The target was a bacterial transcriptional regulator with C-terminal CBS domains, of which the sequence here may be just one domain. Its site was largely helical, combining hydrophobic side chains with many lysines and arginines.

Target: MKITLPALKIALSTNIKRLRKEQGISQEKLALKADIDRSYMSEVERCLANPSIEALLKIGNALEVTPCELLQLGKKRS

Starting nanobody: QVQLQESGGGLVQPGGSLRLSCAASGSIFEILIMGWYRQDPGKGRELVALIYLNGTLEYAGSVKGRFTISRDNAKNTVYLEMSSLKPEDTAVYYCNAAADLDEFTTEYFWGQGTQVTVSS

Structure prediction before any mutation:
Amino acid sequence: MKITLPALKIALSTNIKRLRKEQGISQEKLALKADIDRSYMSEVERCLANPSIEALLKIGNALEVTPCELLQLGKKRS
Amino acid sequence: QVQLQESGGGLVQPGGSLRLSCAASGSIFEILIMGWYRQDPGKGRELVALIYLNGTLEYAGSVKGRFTISRDNAKNTVYLEMSSLKPEDTAVYYCNAAADLDEFTTEYFWGQGTQVTVSS
């Protein structure tokens, strides 16, 4: 099965939102902690951005996960 | 819960046209991506076309120039205009949406599928 860019963007968005919820932080607080522009963080979570490896690292460090974990595809919904 | 309802499938001759529609209903904060996938028996689902929240489009190479995707955000509806249909386009077409249900929750939804058959 090929992984598509949209599927990867959705996975990233989903994982960021899940991790933010688990840690009790807002999108704005995550952006501040990661040193990423607030509107860019919004674009990432809305699947409108194609973040660089550096952006993934910053977000991952702020959430205490690796970029690999951020990009991990979710389980299928049944 | 979000529900997707497809319509517009059917039987057409090669070279014909069809328009598929898919309406999303339910408690939705924001729909991020809508689109269409298709599936032959015994195979996985293939991307046909997607439309993003900002209007950005993606098409499979095999349908470029023949299919057009559009969305009506006021109706939470996506359309697939299919022209110059070929027997190879025969498949079950599934509507798909990625939607935010609240600030923290993004869910992936599928329709039940609509059959498109292109045959002489």

Numbering is sequential along each chain, not by an antibody scheme. All structures and outcomes here are computed predictions, untested by experiment.

At the start, the binder's I33, A98 and Y108 lay against target I10, and its L50, Y52 and E58 against target P6. Binder E30, D100 and E103 formed salt bridges with target R46, K17 and R20, respectively.

## Trial 1

For this binder, L53F+E103D was predicted to hinder binding greatly. In CDR2, L53 had grazed target R46 and L48, while E103 in CDR3 had held target R20 through a salt bridge and a backbone hydrogen bond. The variant could not be placed reliably, leaving the cause unresolved.

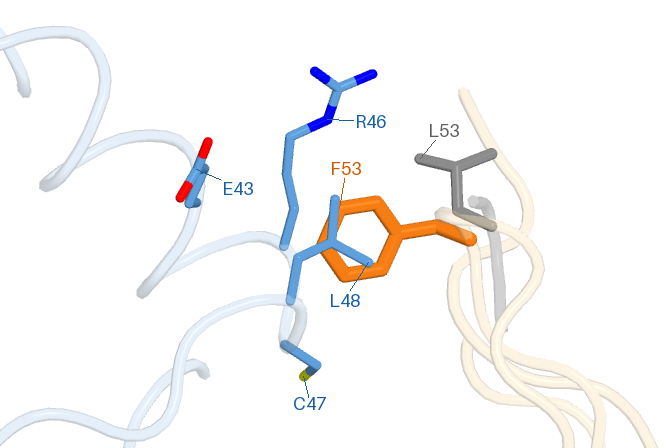
L53F near target R46 and L48, overlaid on the earlier pose, with the old side chain gray, the new orange and target residues blue. Throughout, dashed lines are the polar contacts of just the one model drawn; the text goes by what most predictions agree on, which may be fewer bonds.

## Trial 2

The takeaway for N54D+Y108E was that predicted binding improved. Position 54 stayed against target L48, while CDR3 position 108 kept only a faint contact with target I10. Extra negative charge may have suited the basic site, though no new salt bridge appeared. Both substitutions were carried forward.

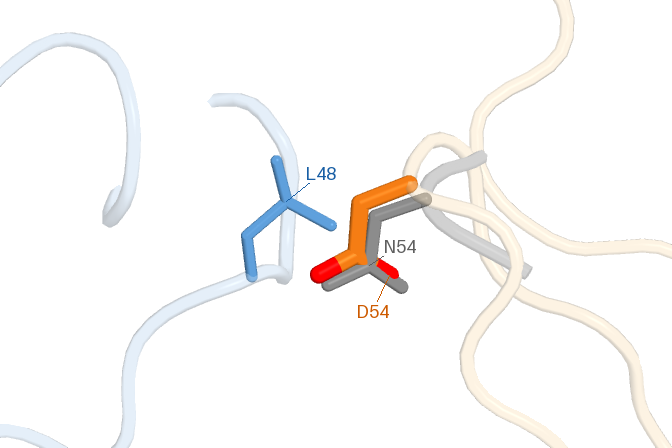
N54D beside target L48.

## Trial 3

With L32I+A98G in place, the binder was expected to bind worse. I32 in CDR1 kept the contact with target R46 and added C47, but G98 nearly lost target I10. Removing alanine's methyl group may have cost more than several new contacts elsewhere repaid.

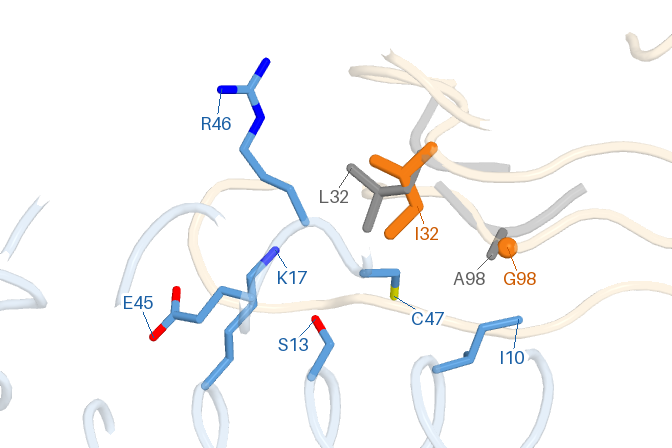
L32I+A98G with target I10, R46 and C47.

## Trial 4

Modelled binding by L32I+Y52T+F104Y trailed far behind that of the best design so far. L32 had rested on target R46, F104 on target R20 and K21, and Y52 lightly on target P6, K9, C47 and L48. No trustworthy pose emerged to separate the three effects.

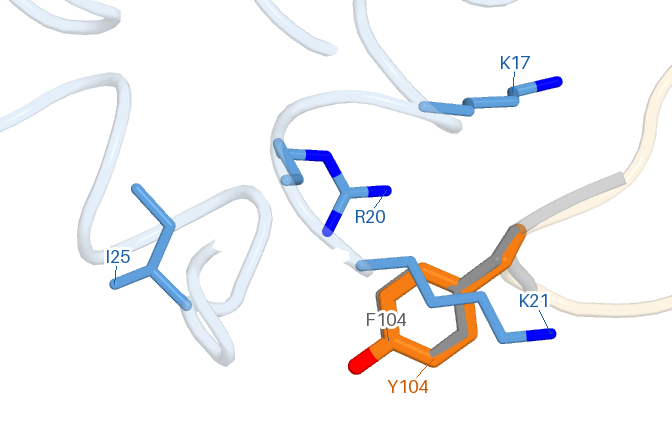
F104Y near target R20 and K21.

## Trial 5

Tested alone, L32K impaired predicted binding. The lysine kept the contact with target R46 and gained hydrogen bonds to target S13 and the E45 backbone, but brought its positive charge close to target K17. Repulsion plausibly outweighed the new bonds.

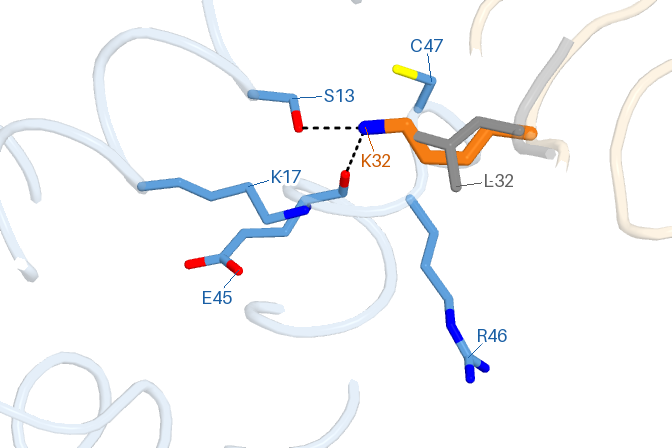
L32K among target S13, K17, E45 and R46.

## Trial 6

D54N+F104Y+T105D appeared highly detrimental to computed binding. N54 remained on target L48, and Y104 kept target K21 but lost R20. Position 105, previously without a stable partner, formed a salt bridge with target R77, while binder L53 and T106 lost their packing on target R46 and T14. The new bridge may have pulled CDR3 out of place.

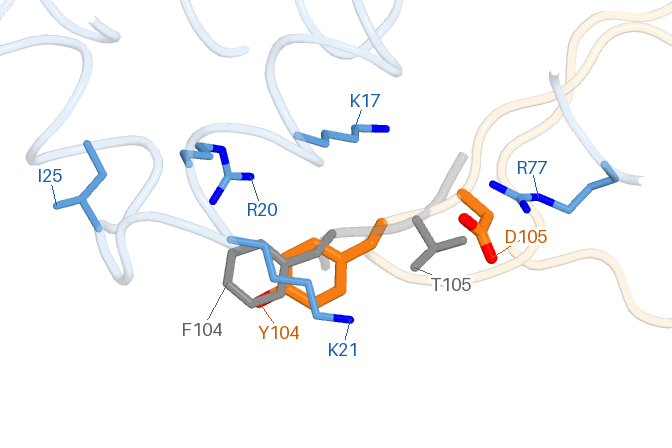
F104Y+T105D with target R20, K21 and R77.

## Trial 7

For this binder, F104Y was predicted to be binding-neutral. Tyrosine lay against target R20 and K21 as phenylalanine had, so its hydroxyl seemed to add little. This shifted suspicion in trials 4 and 6 to the accompanying substitutions. F104 was retained.

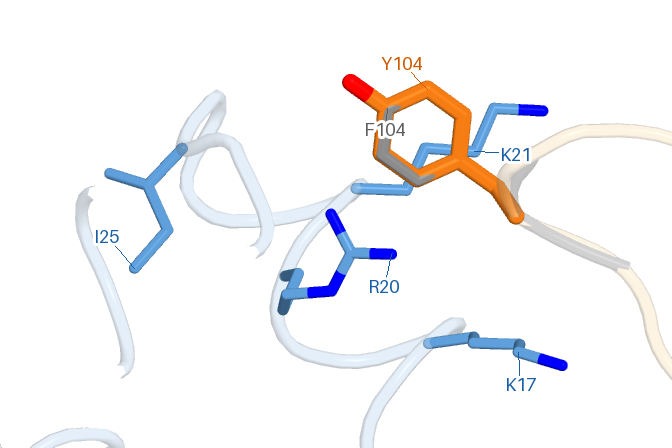
F104Y beside target R20 and K21.

## Trial 8

The takeaway for L32I+T105I was that modelled binding deteriorated sharply. L32 had leaned on target R46, and T105 had lacked a consistent contact. The variant gave no dependable pose, so contacts could not explain the loss.

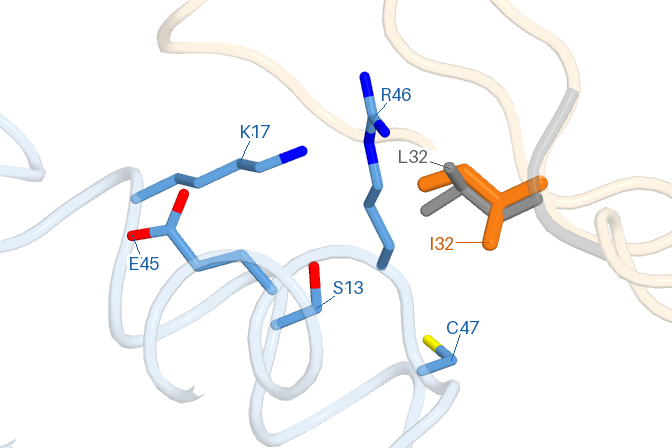
L32I near target R46 and C47.

## Trial 9

With L53I+D54N+D100S in place, the binder was expected to bind better. I53 kept target L48 but left R46, N54 only brushed L48, and S100 gave up the salt bridge to target K17. Framework Y37 gained packing on target T4, while binder T106 lost it on target T14. These contacts did not clearly explain the gain, but the K17 bridge was evidently dispensable here. All three substitutions were kept.

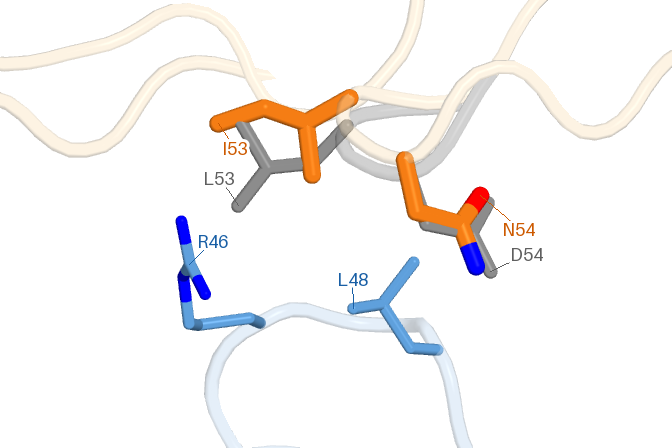
L53I+D54N beside target R46 and L48.

## Trial 10

Predicted binding by the F29R variant surpassed that of the best design so far. Neither side chain at this CDR1 position made a lasting target contact. The benefit may have been indirect, perhaps through loop shape, and R29 was carried forward.

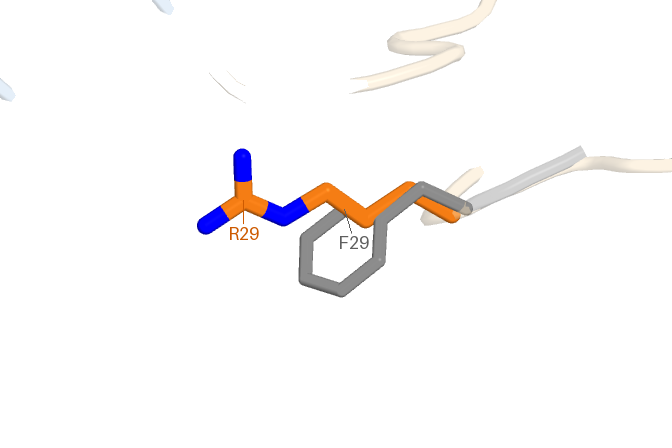
F29R, with no target residue close enough to draw.

## Trial 11

Tested alone, F104H impaired modelled binding. Histidine traded packing on target R20 and K21 for a hydrogen bond to K21. The pose shifted: binder I33 moved from target I10 and C47 to P6, and binder Y37 lost its hydrogen bond to target T4. The smaller, more polar ring probably covered the two long side chains less well.

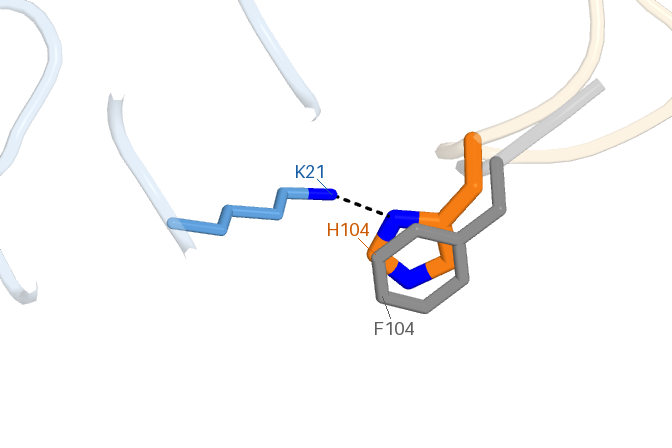
F104H beside target K21, with the old binder overlaid on the new pose.

## Trial 12

N54D+T105G appeared strongly detrimental to predicted binding. D54 lost target L48, and position 105 went from grazing target K17 to grazing R77. The pose shifted, with the same changes at binder I33 and Y37 as in trial 11. Since D54 had featured in an earlier improvement, a CDR3 loosened by glycine was the likelier cause, though unproven.

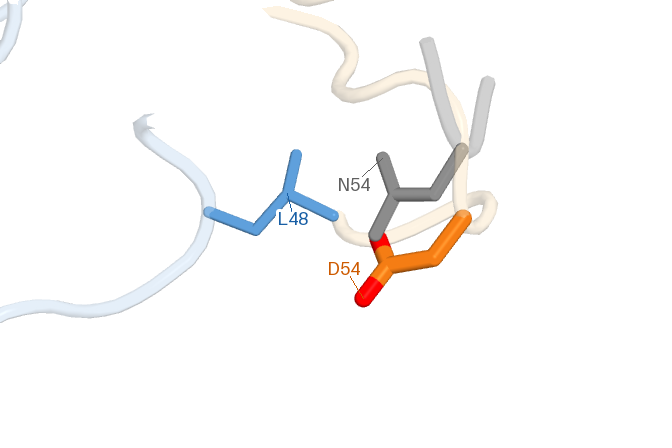
N54D near target L48.

## Trial 13

For this binder, L32P was computed to be roughly binding-neutral. Proline exchanged leucine's packing on target R46 for light contacts with R46, C47 and L48. Binder I33 again moved to target P6, so that shift was not always costly. New packing and hydrogen bonding between binder Y52 and target K9 may have compensated. L32 stayed.

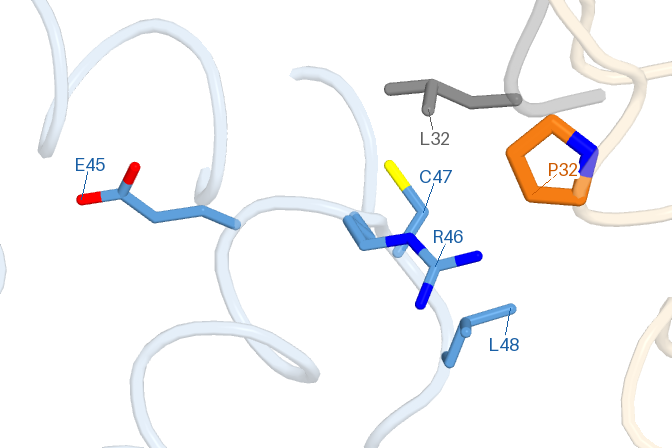
L32P near target R46, C47 and L48.

## Trial 14

The takeaway for I53F+E103D+F104Y was that predicted binding held steady. F53 added target R46 to its L48 contact, and Y104 stayed on target R20 and K21. The shorter D103 lost the R20 salt bridge but kept the backbone hydrogen bond. F53 and D103, so costly together in trial 1, were tolerated in this setting, although nothing was carried forward.

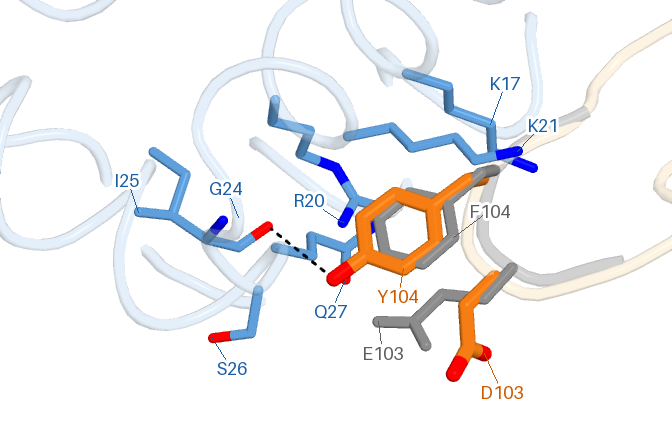
E103D+F104Y with target R20 and K21.

## Trial 15

With A98G+E103D+T105P in place, the binder was expected to bind far worse, and no reliable pose was found. A98 had packed against target I10, E103 had bridged to target R20, and T105 had skimmed target K17. With D103 tolerated in trial 14, glycine and proline, which both alter backbone preferences, were the more plausible causes.

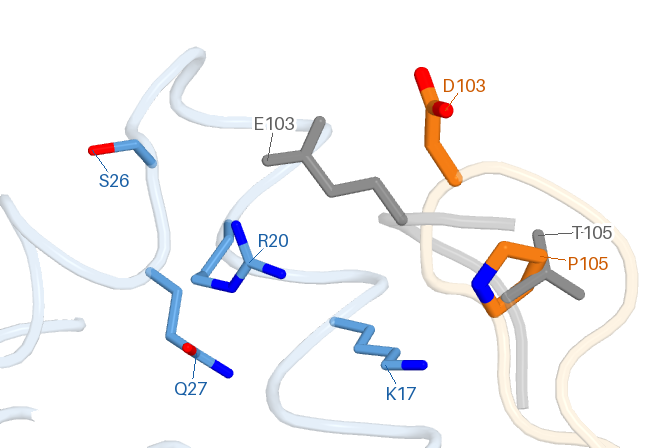
E103D+T105P near target K17 and R20, overlaid on the earlier pose.

## Trial 16

Computed binding by L32D+E58L+F104W fell well short of that of the best design so far. The original side chains had covered target R46, P6 and the R20/K21 pair, respectively. With three patches altered and the pose uncertain, no single substitution could be blamed.

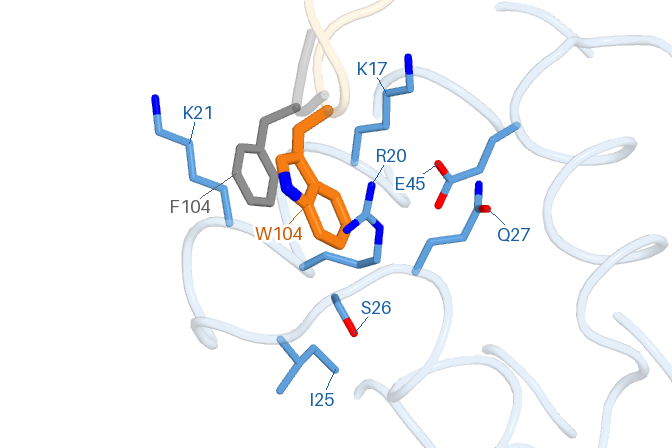
F104W near target R20 and K21, overlaid on the earlier pose.

## Trial 17

Tested alone, I53R impaired predicted binding. Arginine still lay against target L48 but placed its charge near target R46, and binder Y37 lost its packing on target T4. As with L32K, repulsion between like charges was a likely reason.

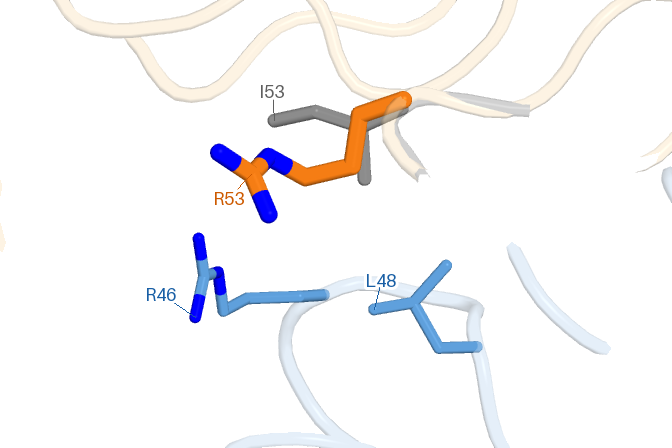
I53R beside target R46 and L48.

## What the predictions favor

The best design overall came from trial 10 and differed from the start by F29R+L53I+D100S+Y108E. It was predicted to bind far better than the starting nanobody, with a confidently modelled interface.

Final design: QVQLQESGGGLVQPGGSLRLSCAASGSIREILIMGWYRQDPGKGRELVALIYINGTLEYAGSVKGRFTISRDNAKNTVYLEMSSLKPEDTAVYYCNAAASLDEFTTEEFWGQGTQVTVSS

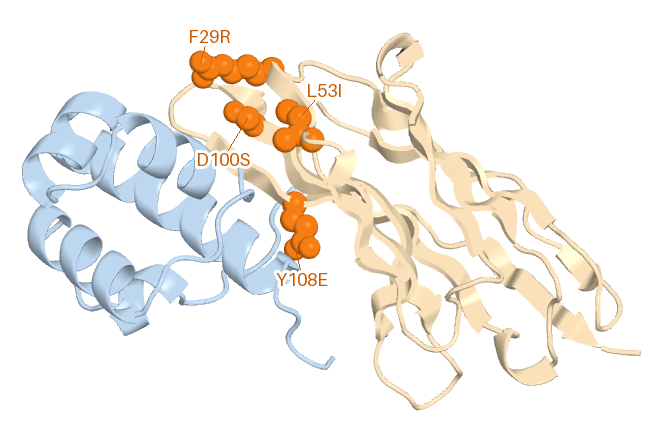
The final complex, with the target pale blue, the binder pale orange and side chains that differ from the start as orange spheres.

The predictions favored covering the target's hydrophobic residues: I10 with binder I33, A98 and E108, P6 with L50 and E58, and L48 with Y52, I53 and N54. Binder L32 lay on target R46, and an aromatic ring at binder position 104, phenylalanine or tyrosine, suited target R20 and K21.

Around this packing, binder glutamates E30 and E103 paired with target R46 and R20. Target K17 was served by neutral hydroxyls, with binder S100 and T106 both hydrogen-bonding to it in the final model. Binder T106 also bonded to target S13 and T14, and binder Y37 to target T4.

The predictions disfavored positive charge at binder positions 32 and 53, near target K17 and R46, although arginine helped at position 29, away from the target. They also disfavored histidine at 104. Every variant that replaced binder T105 or carried L32I or A98G lost predicted binding, but these substitutions always came with others, so they warrant caution rather than exclusion.